# Single mutations in a nanobody against a bacterial nucleotidyltransferase domain

The target is a bacterial polymerase beta nucleotidyltransferase domain-containing protein.

Target sequence: MGGIVDLDKQLLEKIVNLILSHKKPEKVVLFGSRAEGSSKKTSDIDIAVFAKDWTSRDFNIVKNCLEEEIATPLKFDVVNFYGLTKESLKTNILKKGRVIYEA

Starting nanobody, numbered sequentially along the chain: QWQLVESGGGLVQAGGSLRLSCTASGFSISDILFGWYRQTAGNEREWVAFIGSSGSTNYADSVKGRFTISRDNAKNTVYLQMNSLKPEDTAVYYCAAFNVLRGRASWGQGTPVTVSS

In silico complex, binder last:
Amino acid sequence: MGGIVDLDKQLLEKIVNLILSHKKPEKVVLFGSRAEGSSKKTSDIDIAVFAKDWTSRDFNIVKNCLEEEIATPLKFDVVNFYGLTKESLKTNILKKGRVIYEA
Amino acid sequence: QWQLVESGGGLVQAGGSLRLSCTASGFSISDILFGWYRQTAGNEREWVAFIGSSGSTNYADSVKGRFTISRDNAKNTVYLQMNSLKPEDTAVYYCAAFNVLRGRASWGQGTPVTVSS
């Protein structure tokens, strides 16, 4: 049960495709309710990108690209892992997140 | 163990064509996202093209209209057809397989392509 990603494989491929087509990160992690198996159909798609050499412009481009290119009514929340200040959120991503890309 | 072997690189004049192949062993490509990357000396690998397990494709702007990625699941092989080659396409080309369910990437050893003017 733990480690089950509550998203279609085709959608995960598109997410990885669009992120990596922009700029290669260290790691991409799905987190929040979709990673924990508690999501509803309307739940956001929460993505943490581990990339020390990305700027805020990089994250904005990726978020916009995901929302424009993926045919879904769902919203994307794309966070810079290294820019997070809340320790509980960092711990949740590291402990309960689901890695969908790692270099 | 997952292995990827690229082939088809070589020397070609500008305006020419090459077809690169990436043959997988140790796994079936049927459910795997693939990409082609290229690398010049002193630089990081640059993304070129992706092909999803369903056959959907995406290309870098610098190669759109000139390069075509394809897959043949029966031959366990991914291809990159490169047309209208330019000197700036000179690089070592790498095939990559991405297992999005396990978060793993596998890379081939690369095949060099040189485009002379």

All structures and effects are computed rather than measured, with each outcome drawn from a comparison of predicted interfaces.

## Design 1: L33M

Modelling suggests that L33M enhances recognition of the target relative to the starting nanobody. In CDR1, the binder's Leu33 rests against Glu13 and Val16 of a target helix. Methionine keeps both contacts and also reaches the target's Asn17, so its longer, unbranched side chain probably follows the helix surface better. The mutation is carried forward, and this design becomes the reference, the best so far and the basis for the next mutation.

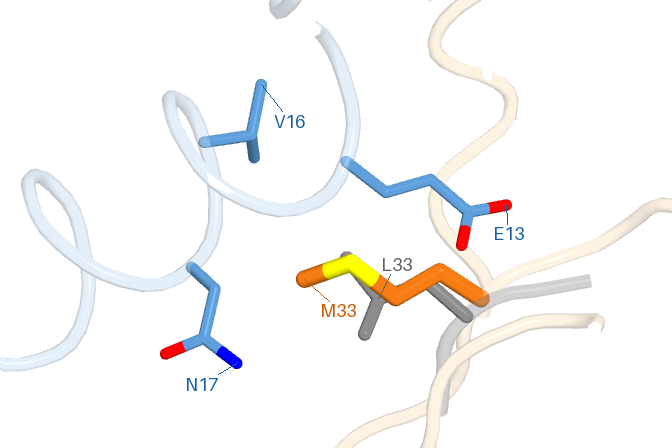
L33M, with the old side chain in gray, the new one in orange, and target residues Glu13, Val16 and Asn17 in blue. Dashes in these pictures mark polar contacts in a single prediction; only those that persist from model to model count as bonds in the text.

## Design 2: V100E

For the V100E variant, predicted affinity declines sharply. The binder's Val100, in CDR3, sits against the target's Leu12, Glu13 and Val16, whereas the variant cannot be placed reliably on the target. A carboxylate is presumably costly to bury beside two hydrophobic residues and another glutamate. Valine stays.

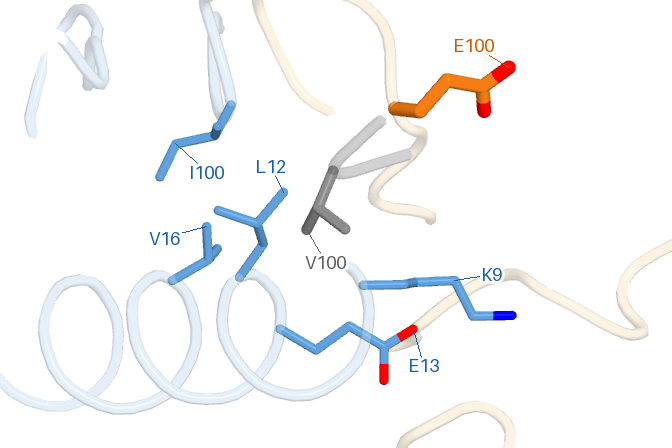
V100E laid onto the earlier design's pose, with target residues Lys9, Leu12, Glu13, Val16 and Ile100.

## Design 3: S54I

Within CDR2, the S54I change leaves the binder's computed affinity about the same. Serine only grazes the target's Gln10 in the reference, while isoleucine packs against it. The added contact brings no evident benefit, and serine is retained.

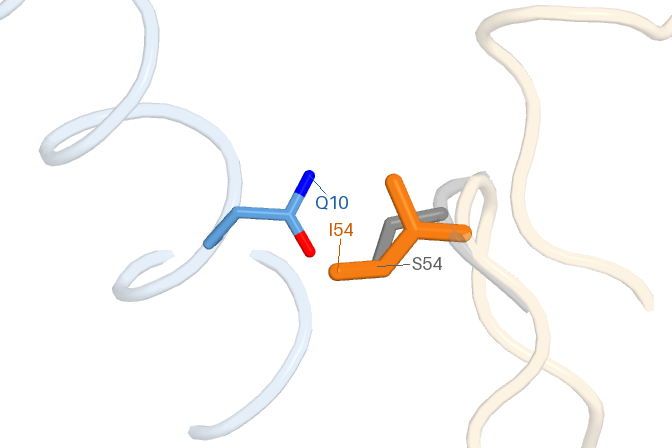
S54I beside the target's Gln10.

## Design 4: G103I

G103I, compared with the reference, is predicted to reduce affinity greatly. The binder's Gly103, in CDR3, forms backbone-to-backbone hydrogen bonds with the target's Val99 and Glu102. With isoleucine, no dependable binding arrangement emerges. Such a close approach of two main chains may leave no room for a side chain, and glycine is kept.

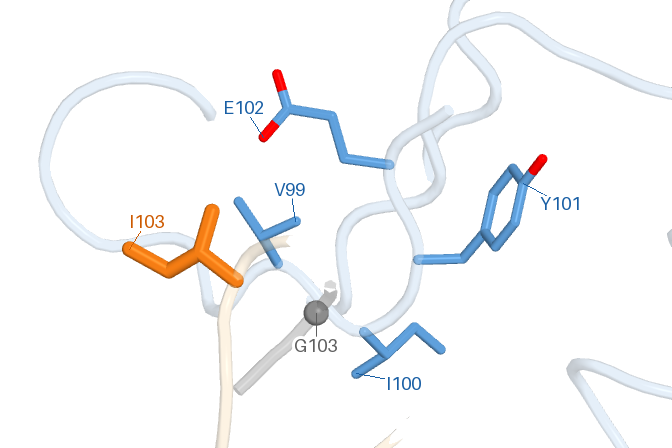
G103I with target residues Val99, Ile100, Tyr101 and Glu102.

## Design 5: S53N

With S53N, predicted binding is much looser than in the reference. The binder's Ser53, in CDR2, engages the target's Glu13 through both side-chain and backbone hydrogen bonds, and its replacement leaves the complex uncertain. Asparagine can also form hydrogen bonds, but its larger amide probably cannot reproduce the geometry of a small hydroxyl. The mutation is dropped.

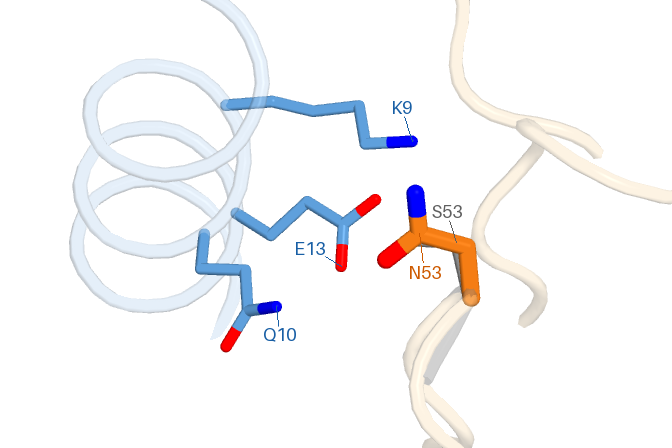
S53N superimposed on the earlier design's pose, with target residues Lys9, Gln10 and Glu13.

## Design 6: F50Y

The F50Y variant is expected to bind less tightly than the reference. Phe50, in the binder's CDR2, lies across the target's Asn17, Leu20 and Ser21, of which tyrosine retains only Asn17. The binder's Asn58 also loses its hydrogen bond to that residue, although its Asp31 gains a backbone hydrogen bond to the target's Lys9. The added hydroxyl appears to unseat the ring, and phenylalanine remains.

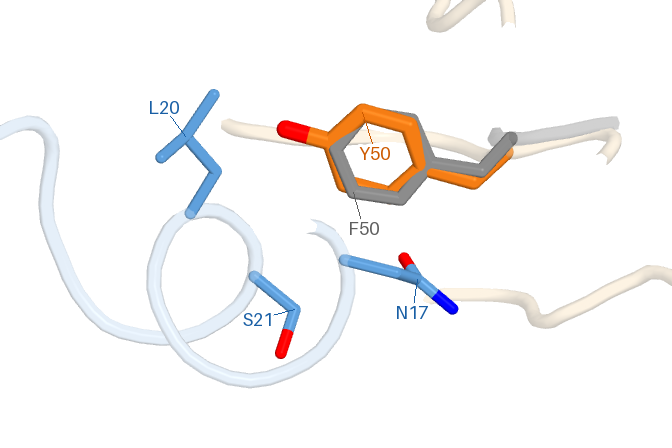
F50Y against target residues Asn17, Leu20 and Ser21.

## Design 7: F98W

The model suggests that F98W hinders recognition of the target. The binder's Phe98, in CDR3, contacts the target's Leu20 and Tyr101, and tryptophan adds Val16. Elsewhere, the binder's Asp31 gains a backbone hydrogen bond to the target's Lys9, but its Leu101 loses contact with that lysine and its Gly103 loses the bond to the target's Val99. The larger ring may gain its own packing by displacing the rest of the loop. The reference stands.

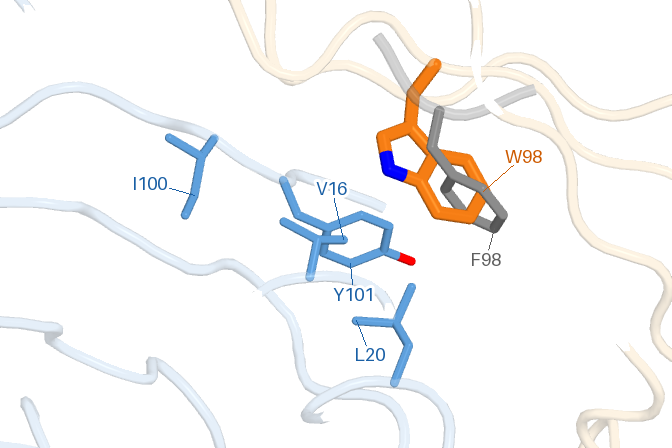
F98W among target residues Val16, Leu20, Ile100 and Tyr101.

## Design 8: F98Y

For the F98Y variant, modelled affinity also declines. Tyrosine preserves the contacts with the target's Leu20 and Tyr101, yet the binder shows the same gain at Asp31 and the same losses at Leu101 and Gly103 as with tryptophan. Even one added hydroxyl seems enough to disturb CDR3, and the mutation is not adopted.

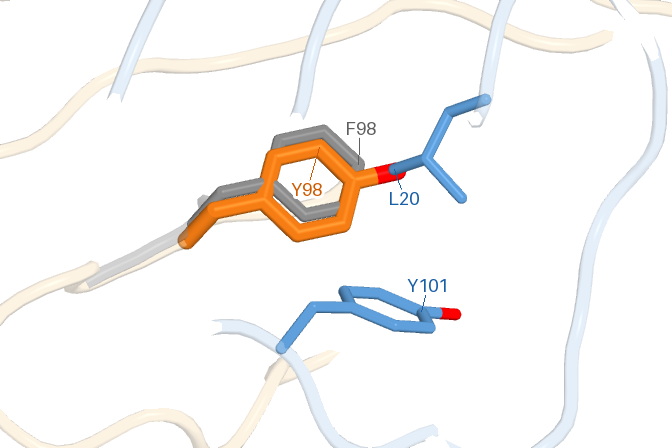
F98Y with target residues Leu20 and Tyr101.

## Design 9: G103R

Within the binder, the G103R change greatly decreases predicted affinity. Where glycine bonds to the backbone of the target's Val99 and Glu102, arginine yields no trustworthy complex. Since arginine and isoleucine differ widely in chemistry, the shared problem is probably bulk, or the loss of a backbone conformation that glycine permits. Glycine is retained.

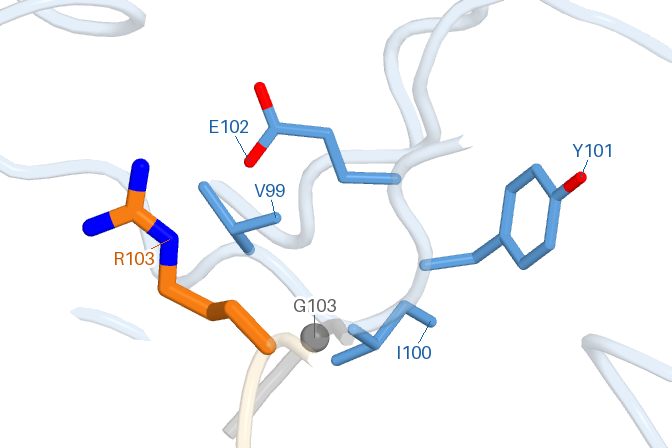
G103R alongside target residues Val99, Ile100, Tyr101 and Glu102.

## Design 10: F98I

F98I, compared with the reference, is predicted to enhance affinity. Isoleucine stays against the target's Tyr101 but gives up phenylalanine's contact with Leu20, so the contacts alone do not explain the gain. Taken with the tryptophan and tyrosine results, it suggests a crowded position where a compact aliphatic side chain lets CDR3 settle better. F98I joins L33M in the new reference.

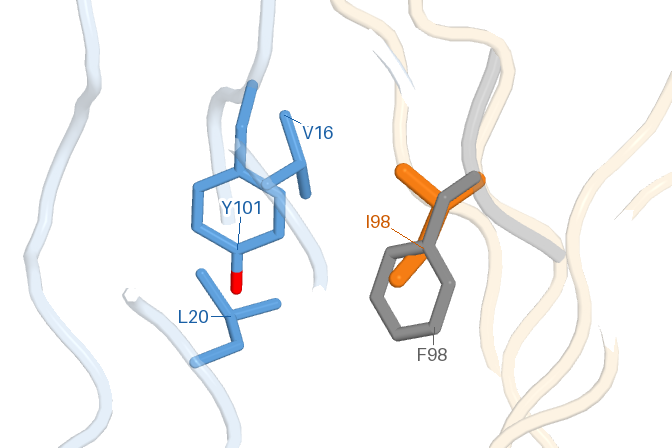
F98I with target residues Val16, Leu20 and Tyr101.

## Design 11: F50L

With F50L, modelled binding is far looser than in the reference. Of phenylalanine's target partners, leucine keeps Asn17 and loses Leu20 and Ser21, just as tyrosine does. Hydrophobicity alone seems insufficient, and this stretch of helix probably needs the reach and shape of an unsubstituted ring. The binder keeps Phe50.

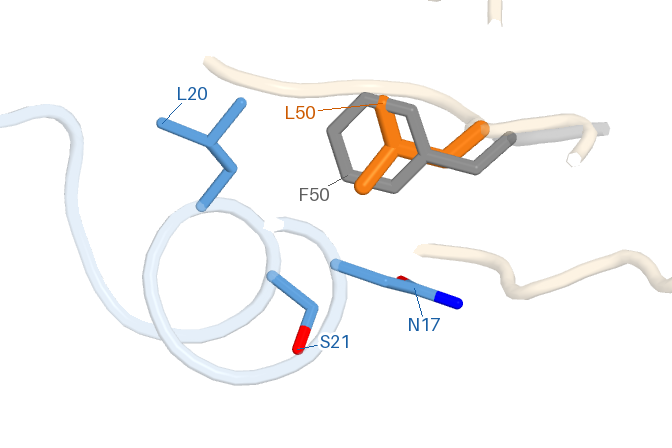
F50L beside target residues Asn17, Leu20 and Ser21.

## Design 12: A105G

The A105G variant is expected to bind much less tightly than the reference. The binder's Ala105, in CDR3, touches the target's Tyr101 and shares a main-chain hydrogen bond with the adjacent Glu102. Glycine preserves the bond but loses the packing. The methyl group therefore appears important, though greater loop flexibility may add to the cost. Alanine stays.

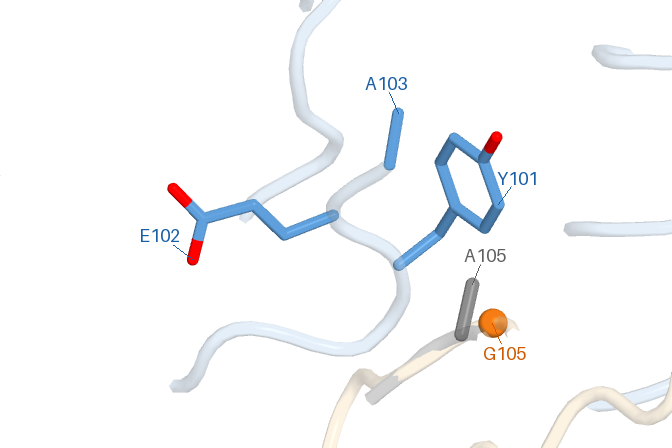
A105G with target residues Tyr101, Glu102 and Ala103.

## Design 13: A105Y

Modelling suggests that A105Y severely hinders recognition. Tyrosine maintains contact with the target's Tyr101 and reaches its Ala103, but the backbone hydrogen bond to its Glu102 disappears. The large ring plausibly pushes the main chains apart. Alanine, which supports both the packing and the bond, is kept.

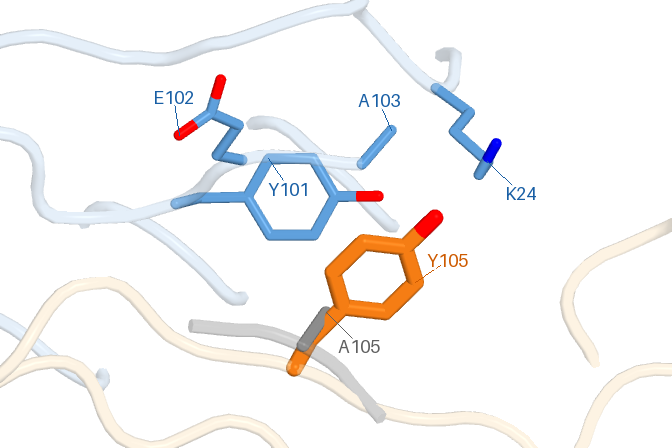
A105Y among target residues Lys24, Tyr101, Glu102 and Ala103.

## Design 14: S53K

For the S53K variant, computed affinity falls steeply. Serine's hydrogen bonds to the target's Glu13 give way to a complex with no well-defined orientation. Although lysine could in principle pair with glutamate, this result and that of asparagine both point to a site sized for a small side chain. The reference is unchanged.

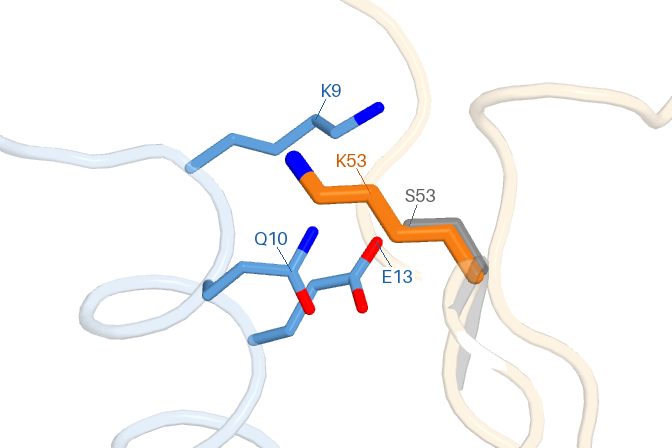
S53K laid onto the earlier design's pose, with target residues Lys9, Gln10 and Glu13.

## Design 15: N99A

Within CDR3, the N99A change increases the binder's predicted affinity. Asparagine and alanine both make only marginal contact with the target's Ile100, so the contacts offer no explanation, although an effect on loop conformation is possible. N99A is carried into the reference alongside L33M and F98I.

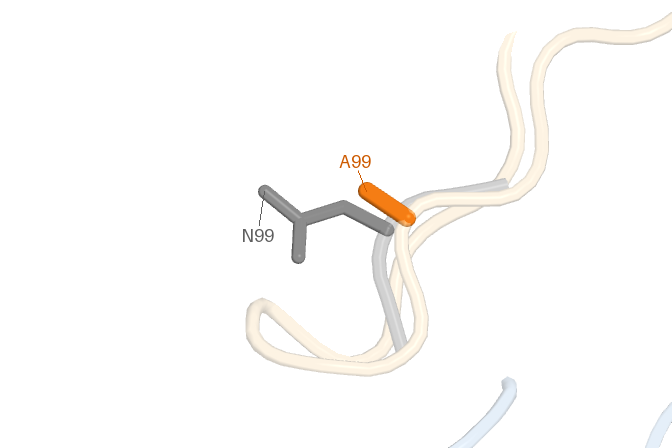
N99A, with no target residue near enough to be drawn.

## Design 16: S28T

S28T, compared with the reference, is predicted to preserve affinity. Neither serine nor threonine at this CDR1 position makes lasting contact with the target, which is consistent with an extra methyl group having little effect. Serine remains.

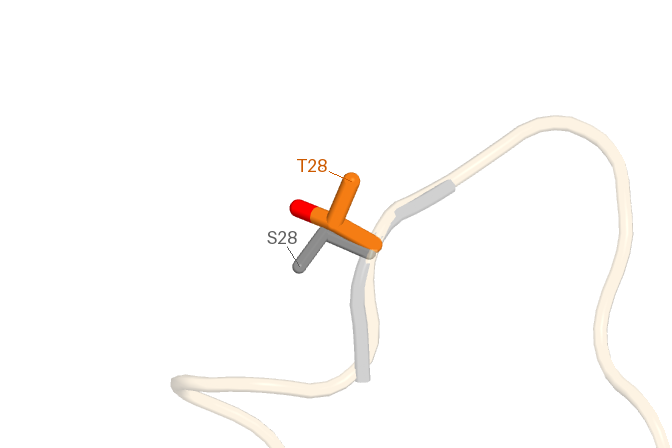
S28T, with no target residue within drawing range.

## Design 17: R104N

With R104N, predicted binding is roughly on par with the reference. Both residues at this CDR3 position merely brush the target's Glu102, suggesting that arginine's positive charge contributes little despite the nearby acid. The mutation is not carried forward.

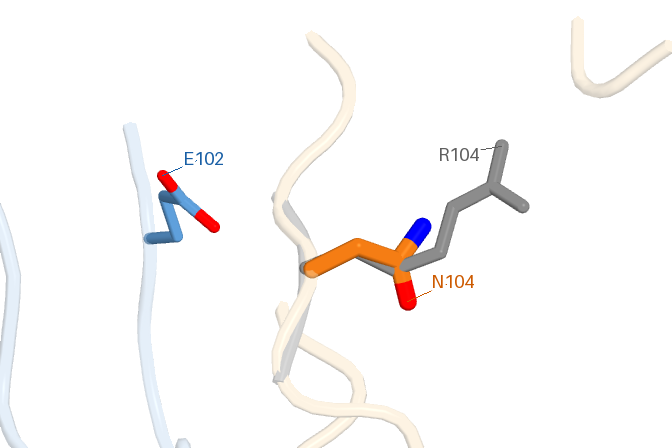
R104N near the target's Glu102.

## The final design

The best design overall is design 15, which combines L33M, F98I and N99A. It ranks far above the starting nanobody, and its interface is predicted with confidence.

Final sequence: QWQLVESGGGLVQAGGSLRLSCTASGFSISDIMFGWYRQTAGNEREWVAFIGSSGSTNYADSVKGRFTISRDNAKNTVYLQMNSLKPEDTAVYYCAAIAVLRGRASWGQGTPVTVSS

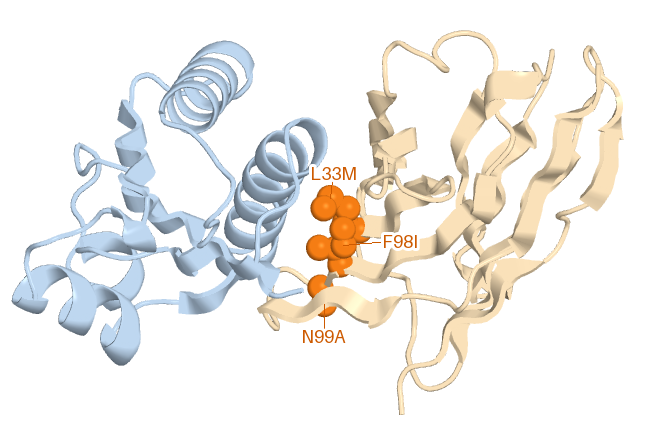
The whole final complex, with the target in pale blue, the binder in pale orange, and the side chains changed by L33M, F98I and N99A as orange spheres.

## What the predictions favor

Along the target's helical face from Lys9 to Ser21, the predictions favor closely fitted nonpolar side chains on the binder: flexible Met33, aromatic Phe50 and compact Val100. The binder's Trp47 and Leu101 add packing, and its small, polar Ser53 bonds to the target's Gln10 and Glu13. Binder residues Asp31 and Asn58, neither of them varied, supply a salt bridge to the target's Lys9 and a hydrogen bond to its Asn17, respectively.

At the target's C-terminal strand, the predictions favor a CDR3 that can approach closely. The binder's Gly103 and Ala105 pair with the backbone of the target's Glu102, while its Ile98 and Ala105 lie against the target's Tyr101. Alanine is also preferred to asparagine at binder position 99, whereas the mutations tried at 28, 54 and 104 matter little.

The binder changes to avoid, on these predictions, are a negative charge at 100, longer side chains at 53, enlarged aromatics at 98, and replacement of Phe50, Gly103 or Ala105. On this surface, an added contact does not appear to pay when it costs the backbone pairing between CDR3 and the target.